# Side-chain replacements in a nanobody modelled against NirD

NirD is the small subunit of a nitrite reductase, and the sequence used here may represent one domain of it.

Target sequence: MWQKVATISEIEEGQAKPVDAGGKPVALFKVEGQFYALDNTCPHRGGPLGEGYLKGTEVTCPWHAWTFDVKTGACQGIPGVKQATFPVKIEGDDVLVDV

The site comprised strand residues Tyr53, Lys55, Thr60 and Ala65 to Thr67, together with loop residues His44, Pro62 to His64 and Gln76 to Pro79. The binder was a 113-residue nanobody (VHH), numbered sequentially along its chain.

Starting sequence: QVQLQESGGGLVQPGGSLRLSCAASGTTSRLKFMGWYRQAPGKERELVASIPDSGDTYYAESVEGRFTISRDNVKNTLYLQMNSLKPEDTAMYYCRDLIEGSWGQGTQVTVSS

Every structure and binding outcome described here was computed, not measured. Each round was made on, and compared with, the best design so far, called the template.

## CDR contacts with the target's strands and histidine loops

Round 1 made the CDR3 replacement R96N, removing an arginine that formed a salt bridge with target Glu58. With R96N applied, predicted binding fell sharply. No reliable pose emerged. Asparagine is short and neutral, so the lost charge pairing probably mattered in this template.

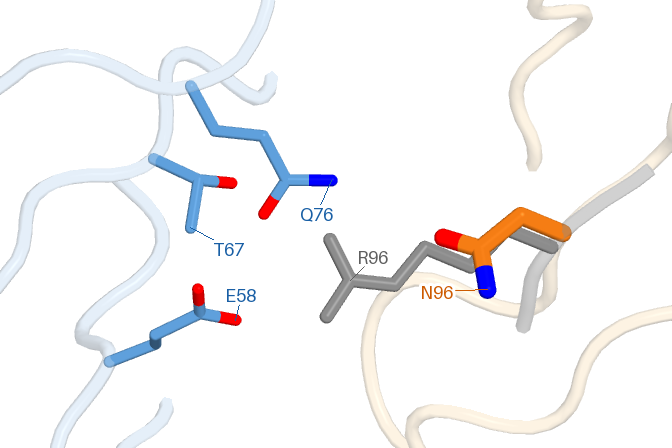
R96N near target Glu58, Thr67 and Gln76, with the old side chain in gray, the new one in orange and target residues in blue. Only one of the repeated predictions is pictured each time, with dashes for its possible hydrogen bonds; the discussion ignores those that don't recur across predictions.

Round 2 introduced F33Y in CDR1, where phenylalanine rested against target Tyr53, Pro62 and Ala65. The replacement yielded a looser predicted binder, whose placement was uncertain. The added hydroxyl may have been hard to accommodate on this largely nonpolar patch.

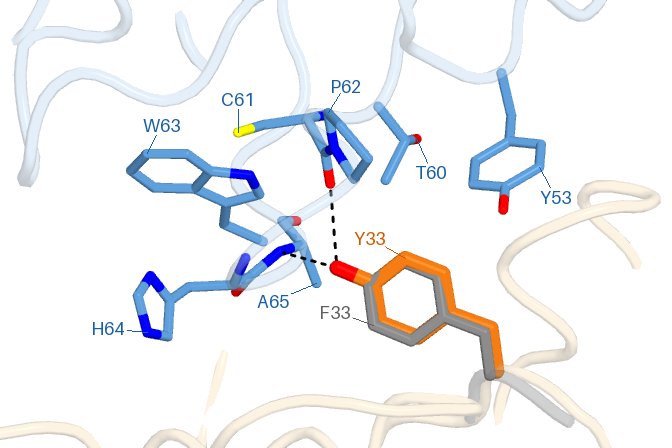
F33Y with target Tyr53, Pro62 and Ala65.

Round 3 tested Y58M in CDR2, whose tyrosine lay against target His44, His64 and Trp66. Carrying Y58M, the modelled complex appeared less stable and lacked a dependable pose. Flexible methionine was probably a poor substitute for a flat ring among these aromatic residues.

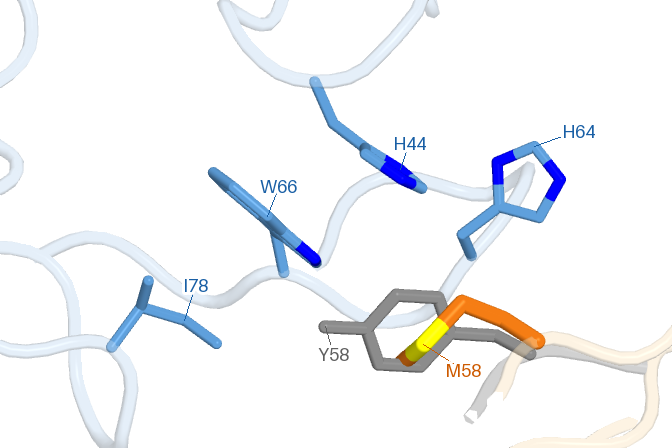
Y58M with target His44, His64 and Trp66.

Round 4 combined F33W, at the Tyr53, Pro62 and Ala65 patch of the target, with E100Y, where a CDR3 glutamate grazed target Lys55. Predicted binding dropped steeply, and the nanobody could not be placed with confidence. Crowding by tryptophan was plausible but could not be separated from the effect of E100Y.

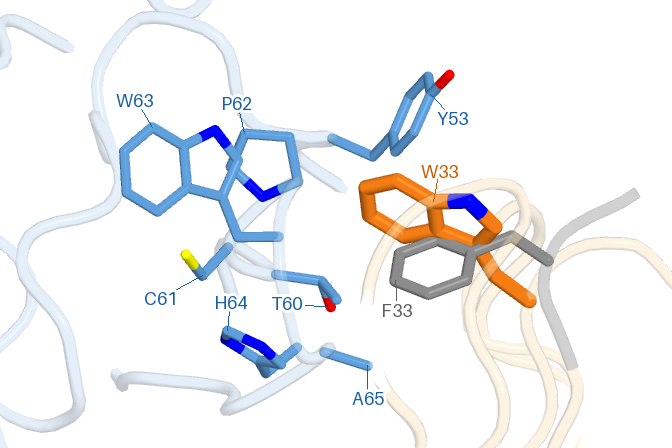
F33W with target Tyr53, Pro62 and Ala65.

Round 5 exchanged the binder's partner for target Glu58 through R96K. This gave a binder predicted to be about equivalent to the template, which was retained. Lysine preserved the salt bridge and hydrogen-bonded to target Gln76, while binder Leu47 lost contact with target Ala65. Either positive side chain apparently served here.

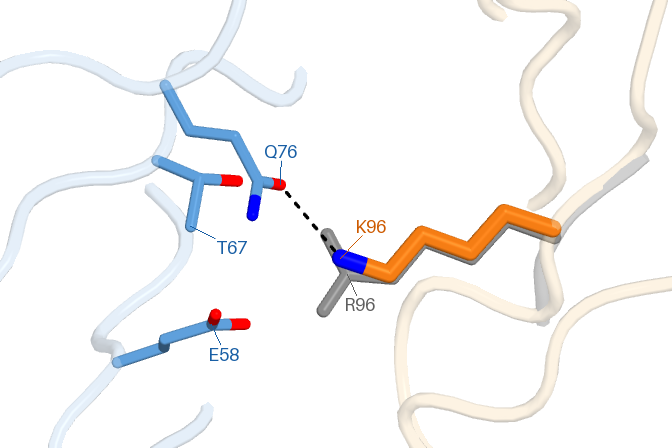
R96K with target Glu58, Thr67 and Gln76.

Round 6 paired F33Y with I99V in CDR3; both original residues touched target Tyr53. The computed complex appeared less stable than the template and had no well-defined pose. F33Y alone had behaved similarly, so the effect of shortening isoleucine remained unclear.

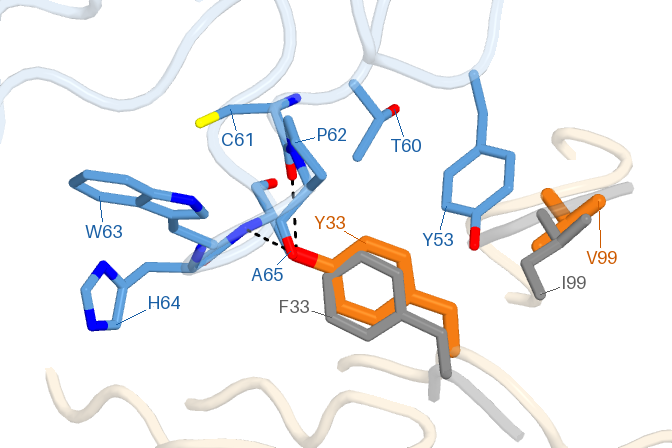
F33Y and I99V, shown with target Tyr53, Pro62 and Ala65.

Round 7 applied S50F to a CDR2 serine that hydrogen-bonded to the backbone of target His64. Binding was predicted to decline greatly, and no trustworthy pose was obtained. Phenylalanine cannot make that side-chain bond and was probably too bulky so close to the target's main chain.

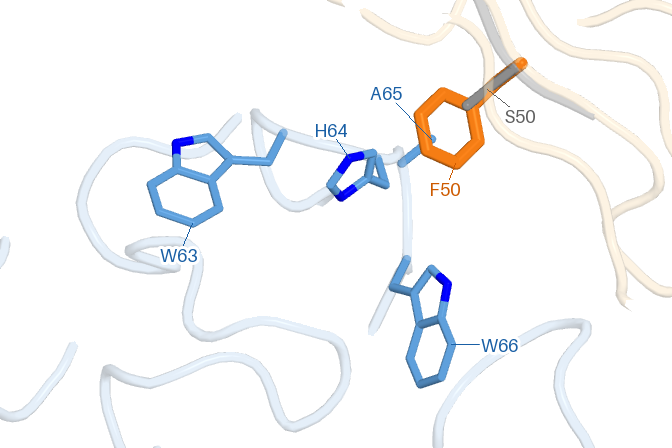
S50F, laid onto the template's pose, with target Trp63 to Trp66.

Round 8 introduced L98K in CDR3, where leucine packed against target Thr60 and Ala65. It yielded a tighter predicted binder, which became the template. Lysine kept that packing and added hydrogen bonds to target Thr67 and the Ala65 backbone. Its hydrocarbon stem probably stood in for leucine while its amine reached polar partners.

Elsewhere, binder Phe33 gained contact with target Thr60, and framework Tyr37 packed against and hydrogen-bonded to target Gln76. Binder Leu47 and Tyr58 lost their contacts with target Ala65 and His64, respectively.

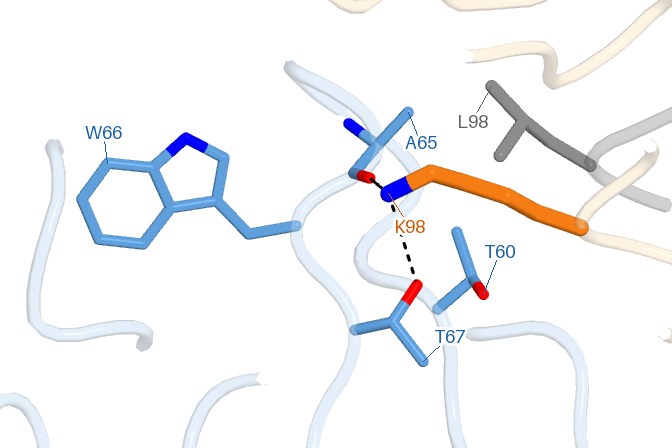
L98K with target Thr60, Ala65 and Thr67.

## CDR2 and CDR3 along the target's loops and Tyr53

Round 9 combined D56Y and R96N on the L98K template. Binder Asp56 brushed target Trp63 and His64, while Arg96 paired with target Glu58 and both packed against and hydrogen-bonded to Gln76. With these replacements, predicted binding went down markedly. Tyr56 formed a main-chain hydrogen bond with target Trp63, but Asn96 only skimmed Gln76. The lost arginine contacts may have contributed, although D56Y was never tested alone.

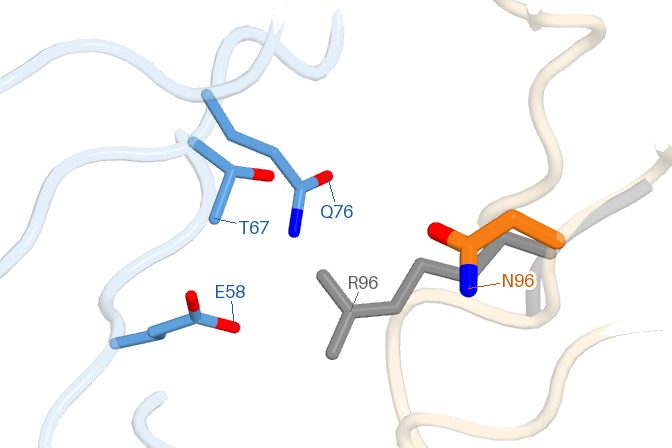
R96N with target Glu58, Thr67 and Gln76.

Round 10 made S50G and Y58W. The serine bonded to the target's His64 backbone, and the tyrosine now lay on target His44, Trp66 and Ile78. Together they produced a much looser predicted binder with no settled pose. Either the missing hydroxyl at position 50 or the larger ring at position 58 could have been responsible.

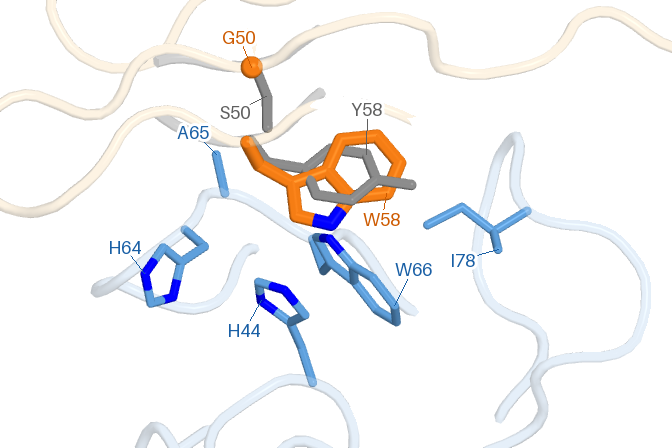
S50G and Y58W with target His44, His64, Trp66 and Ile78.

Round 11 brought I99L and E100K to the residues that packed on target Tyr53 and lightly touched Lys55, respectively. Carrying both, the modelled complex appeared far less stable. The new residues kept those contacts, although binder Arg96 no longer packed on target Gln76. Repulsion between Lys100 and target Lys55 was possible, but the contacts did not explain so large a loss.

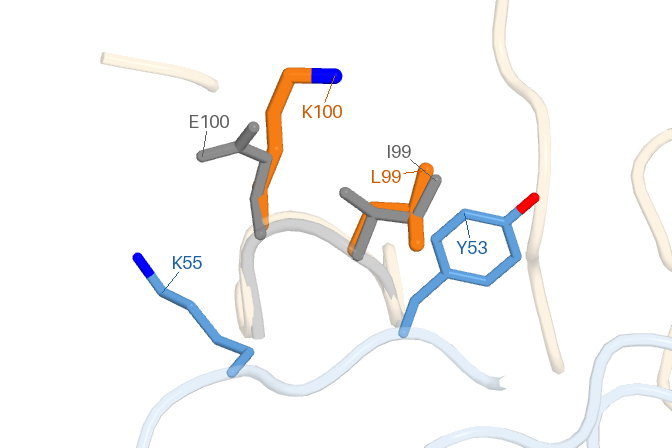
I99L and E100K with target Tyr53 and Lys55.

Round 12 joined F33A with R96N. The phenylalanine covered target Tyr53, Thr60, Pro62 and Ala65, and the arginine engaged target Glu58 and Gln76. With the pair applied, predicted binding rose greatly, and this design, which kept Lys98, became the template. Ala33 only grazed target Thr60 and Ala65, Asn96 made slight contact with target Gln76, and binder Ser50 gained packing on target Ala65.

The contacts alone did not account for the gain. Removing both large side chains may have let the surfaces settle together, making the salt bridge dispensable. Because R96N had fared poorly in other settings and F33A was never tested alone, the credit belonged to the combination.

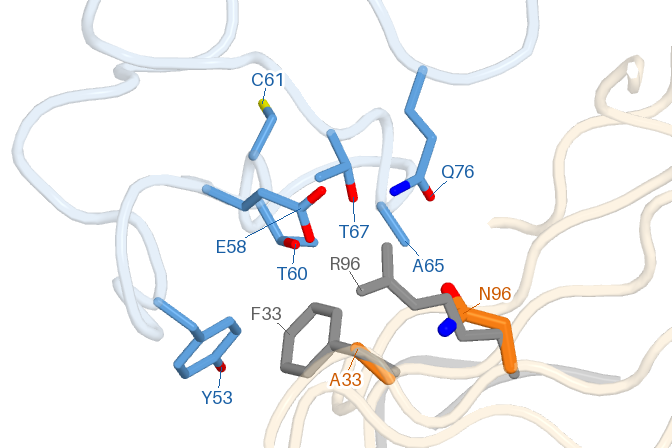
F33A and R96N with target Tyr53, Glu58, Thr60, Ala65 and Gln76.

## The CDR loops around target Tyr53 and Thr60 to Thr67

Round 13 tested T57H and I99W, replacing a threonine that just reached target His64 and the isoleucine resting on target Tyr53. The result was a far looser predicted binder whose position was unresolved. Tryptophan may have been too large beside Tyr53, but T57H could also have contributed.

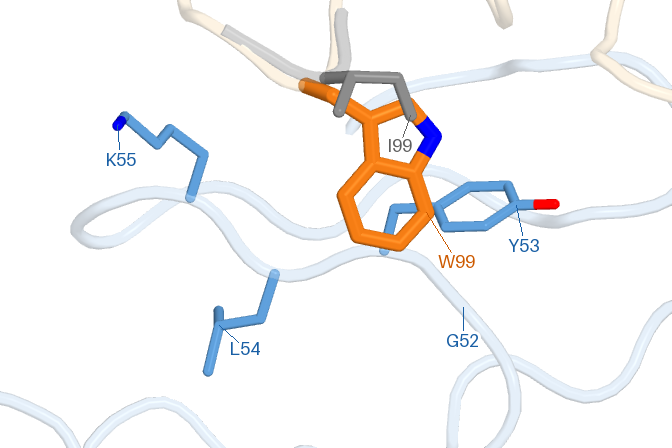
I99W, laid onto the template's pose, with target Tyr53 and Lys55.

Round 14 combined S54D, at a serine marginally touching target Pro62, with K98I, at the lysine that packed on target Thr60 and Ala65 and bonded to Thr67 and the Ala65 backbone. The computed complex appeared much less stable, with no credible pose. Isoleucine lacks the amine for those bonds, a likely cost consistent with round 8, although the new aspartate's share was unknown.

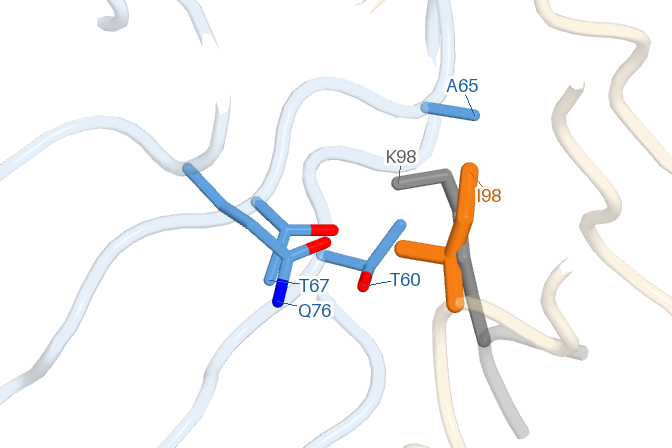
K98I, laid onto the template's pose, with target Thr60, Ala65 and Thr67.

Round 15 applied S50R to the serine that bonded to the target's His64 backbone and now also packed on Ala65. Predicted binding fell heavily, and the pose was unreliable. Arginine can donate hydrogen bonds, so this result, alongside S50F, suggested a lack of room for large side chains.

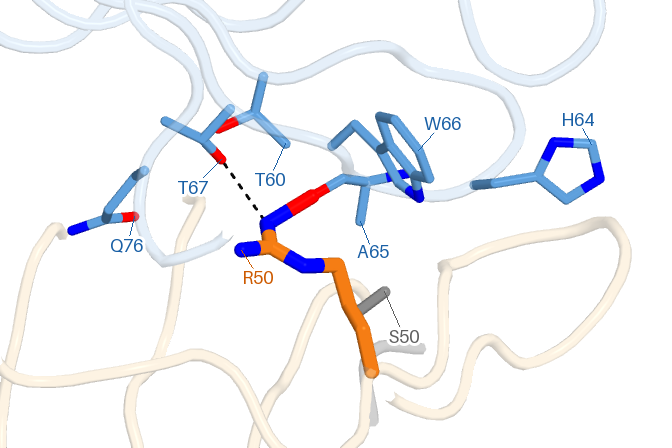
S50R with target His64, Ala65 and Trp66.

Round 16 paired A33L with P52T. The alanine lay at the margin of target Thr60 and Ala65, and the CDR2 proline sat against target Trp63 and His64. The pair yielded a much weaker predicted binder without a clear placement. Renewed bulk at position 33 or loss of proline's rigidity and packing could each have explained this.

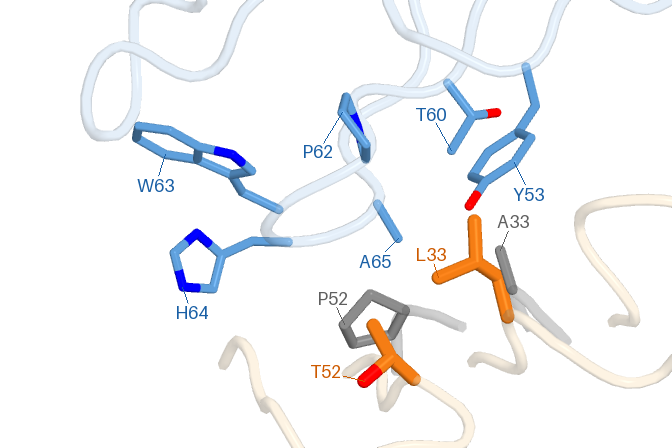
A33L and P52T with target Thr60, Trp63, His64 and Ala65.

## The resulting interface

The best design came from round 12 and carried F33A, R96N and L98K. Its interface was modelled with confidence, and its predicted binding far exceeded that of the starting nanobody.

Final sequence: QVQLQESGGGLVQPGGSLRLSCAASGTTSRLKAMGWYRQAPGKERELVASIPDSGDTYYAESVEGRFTISRDNVKNTLYLQMNSLKPEDTAMYYCNDKIEGSWGQGTQVTVSS

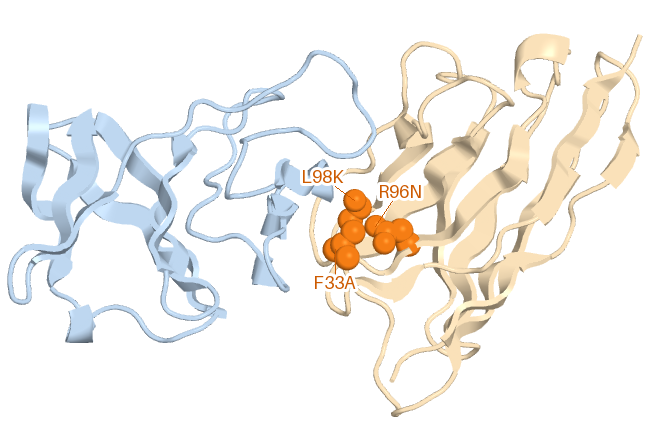
The whole final complex, with the target in pale blue, the binder in pale orange and side chains differing from the start as orange spheres.

At binder position 98, the predictions favored lysine, able to pack on target Thr60 and Ala65 while bonding to Thr67 and the Ala65 backbone. They favored a small hydrogen-bonding serine at position 50 against the His64 backbone, and tyrosine at position 58 against His44 and Trp66. Binder Pro52 on target Trp63 and His64, and Ile99 on target Tyr53, supplied nonpolar packing, although neither was varied alone.

The framework also carried the interface, through positions that were never varied. Binder Tyr37 and Trp103 met target Gln76, while Leu47 packed on target Gly77 and Ile78 and formed a main-chain hydrogen bond with Gly77.

Binder positions 33 and 96 were best treated together: with Lys98 present, the predictions favored alanine and asparagine as a pair. They disfavored bulk at position 50, methionine at 58, rings larger than phenylalanine at 33, and giving up the positive charge at 96 while Phe33 remained.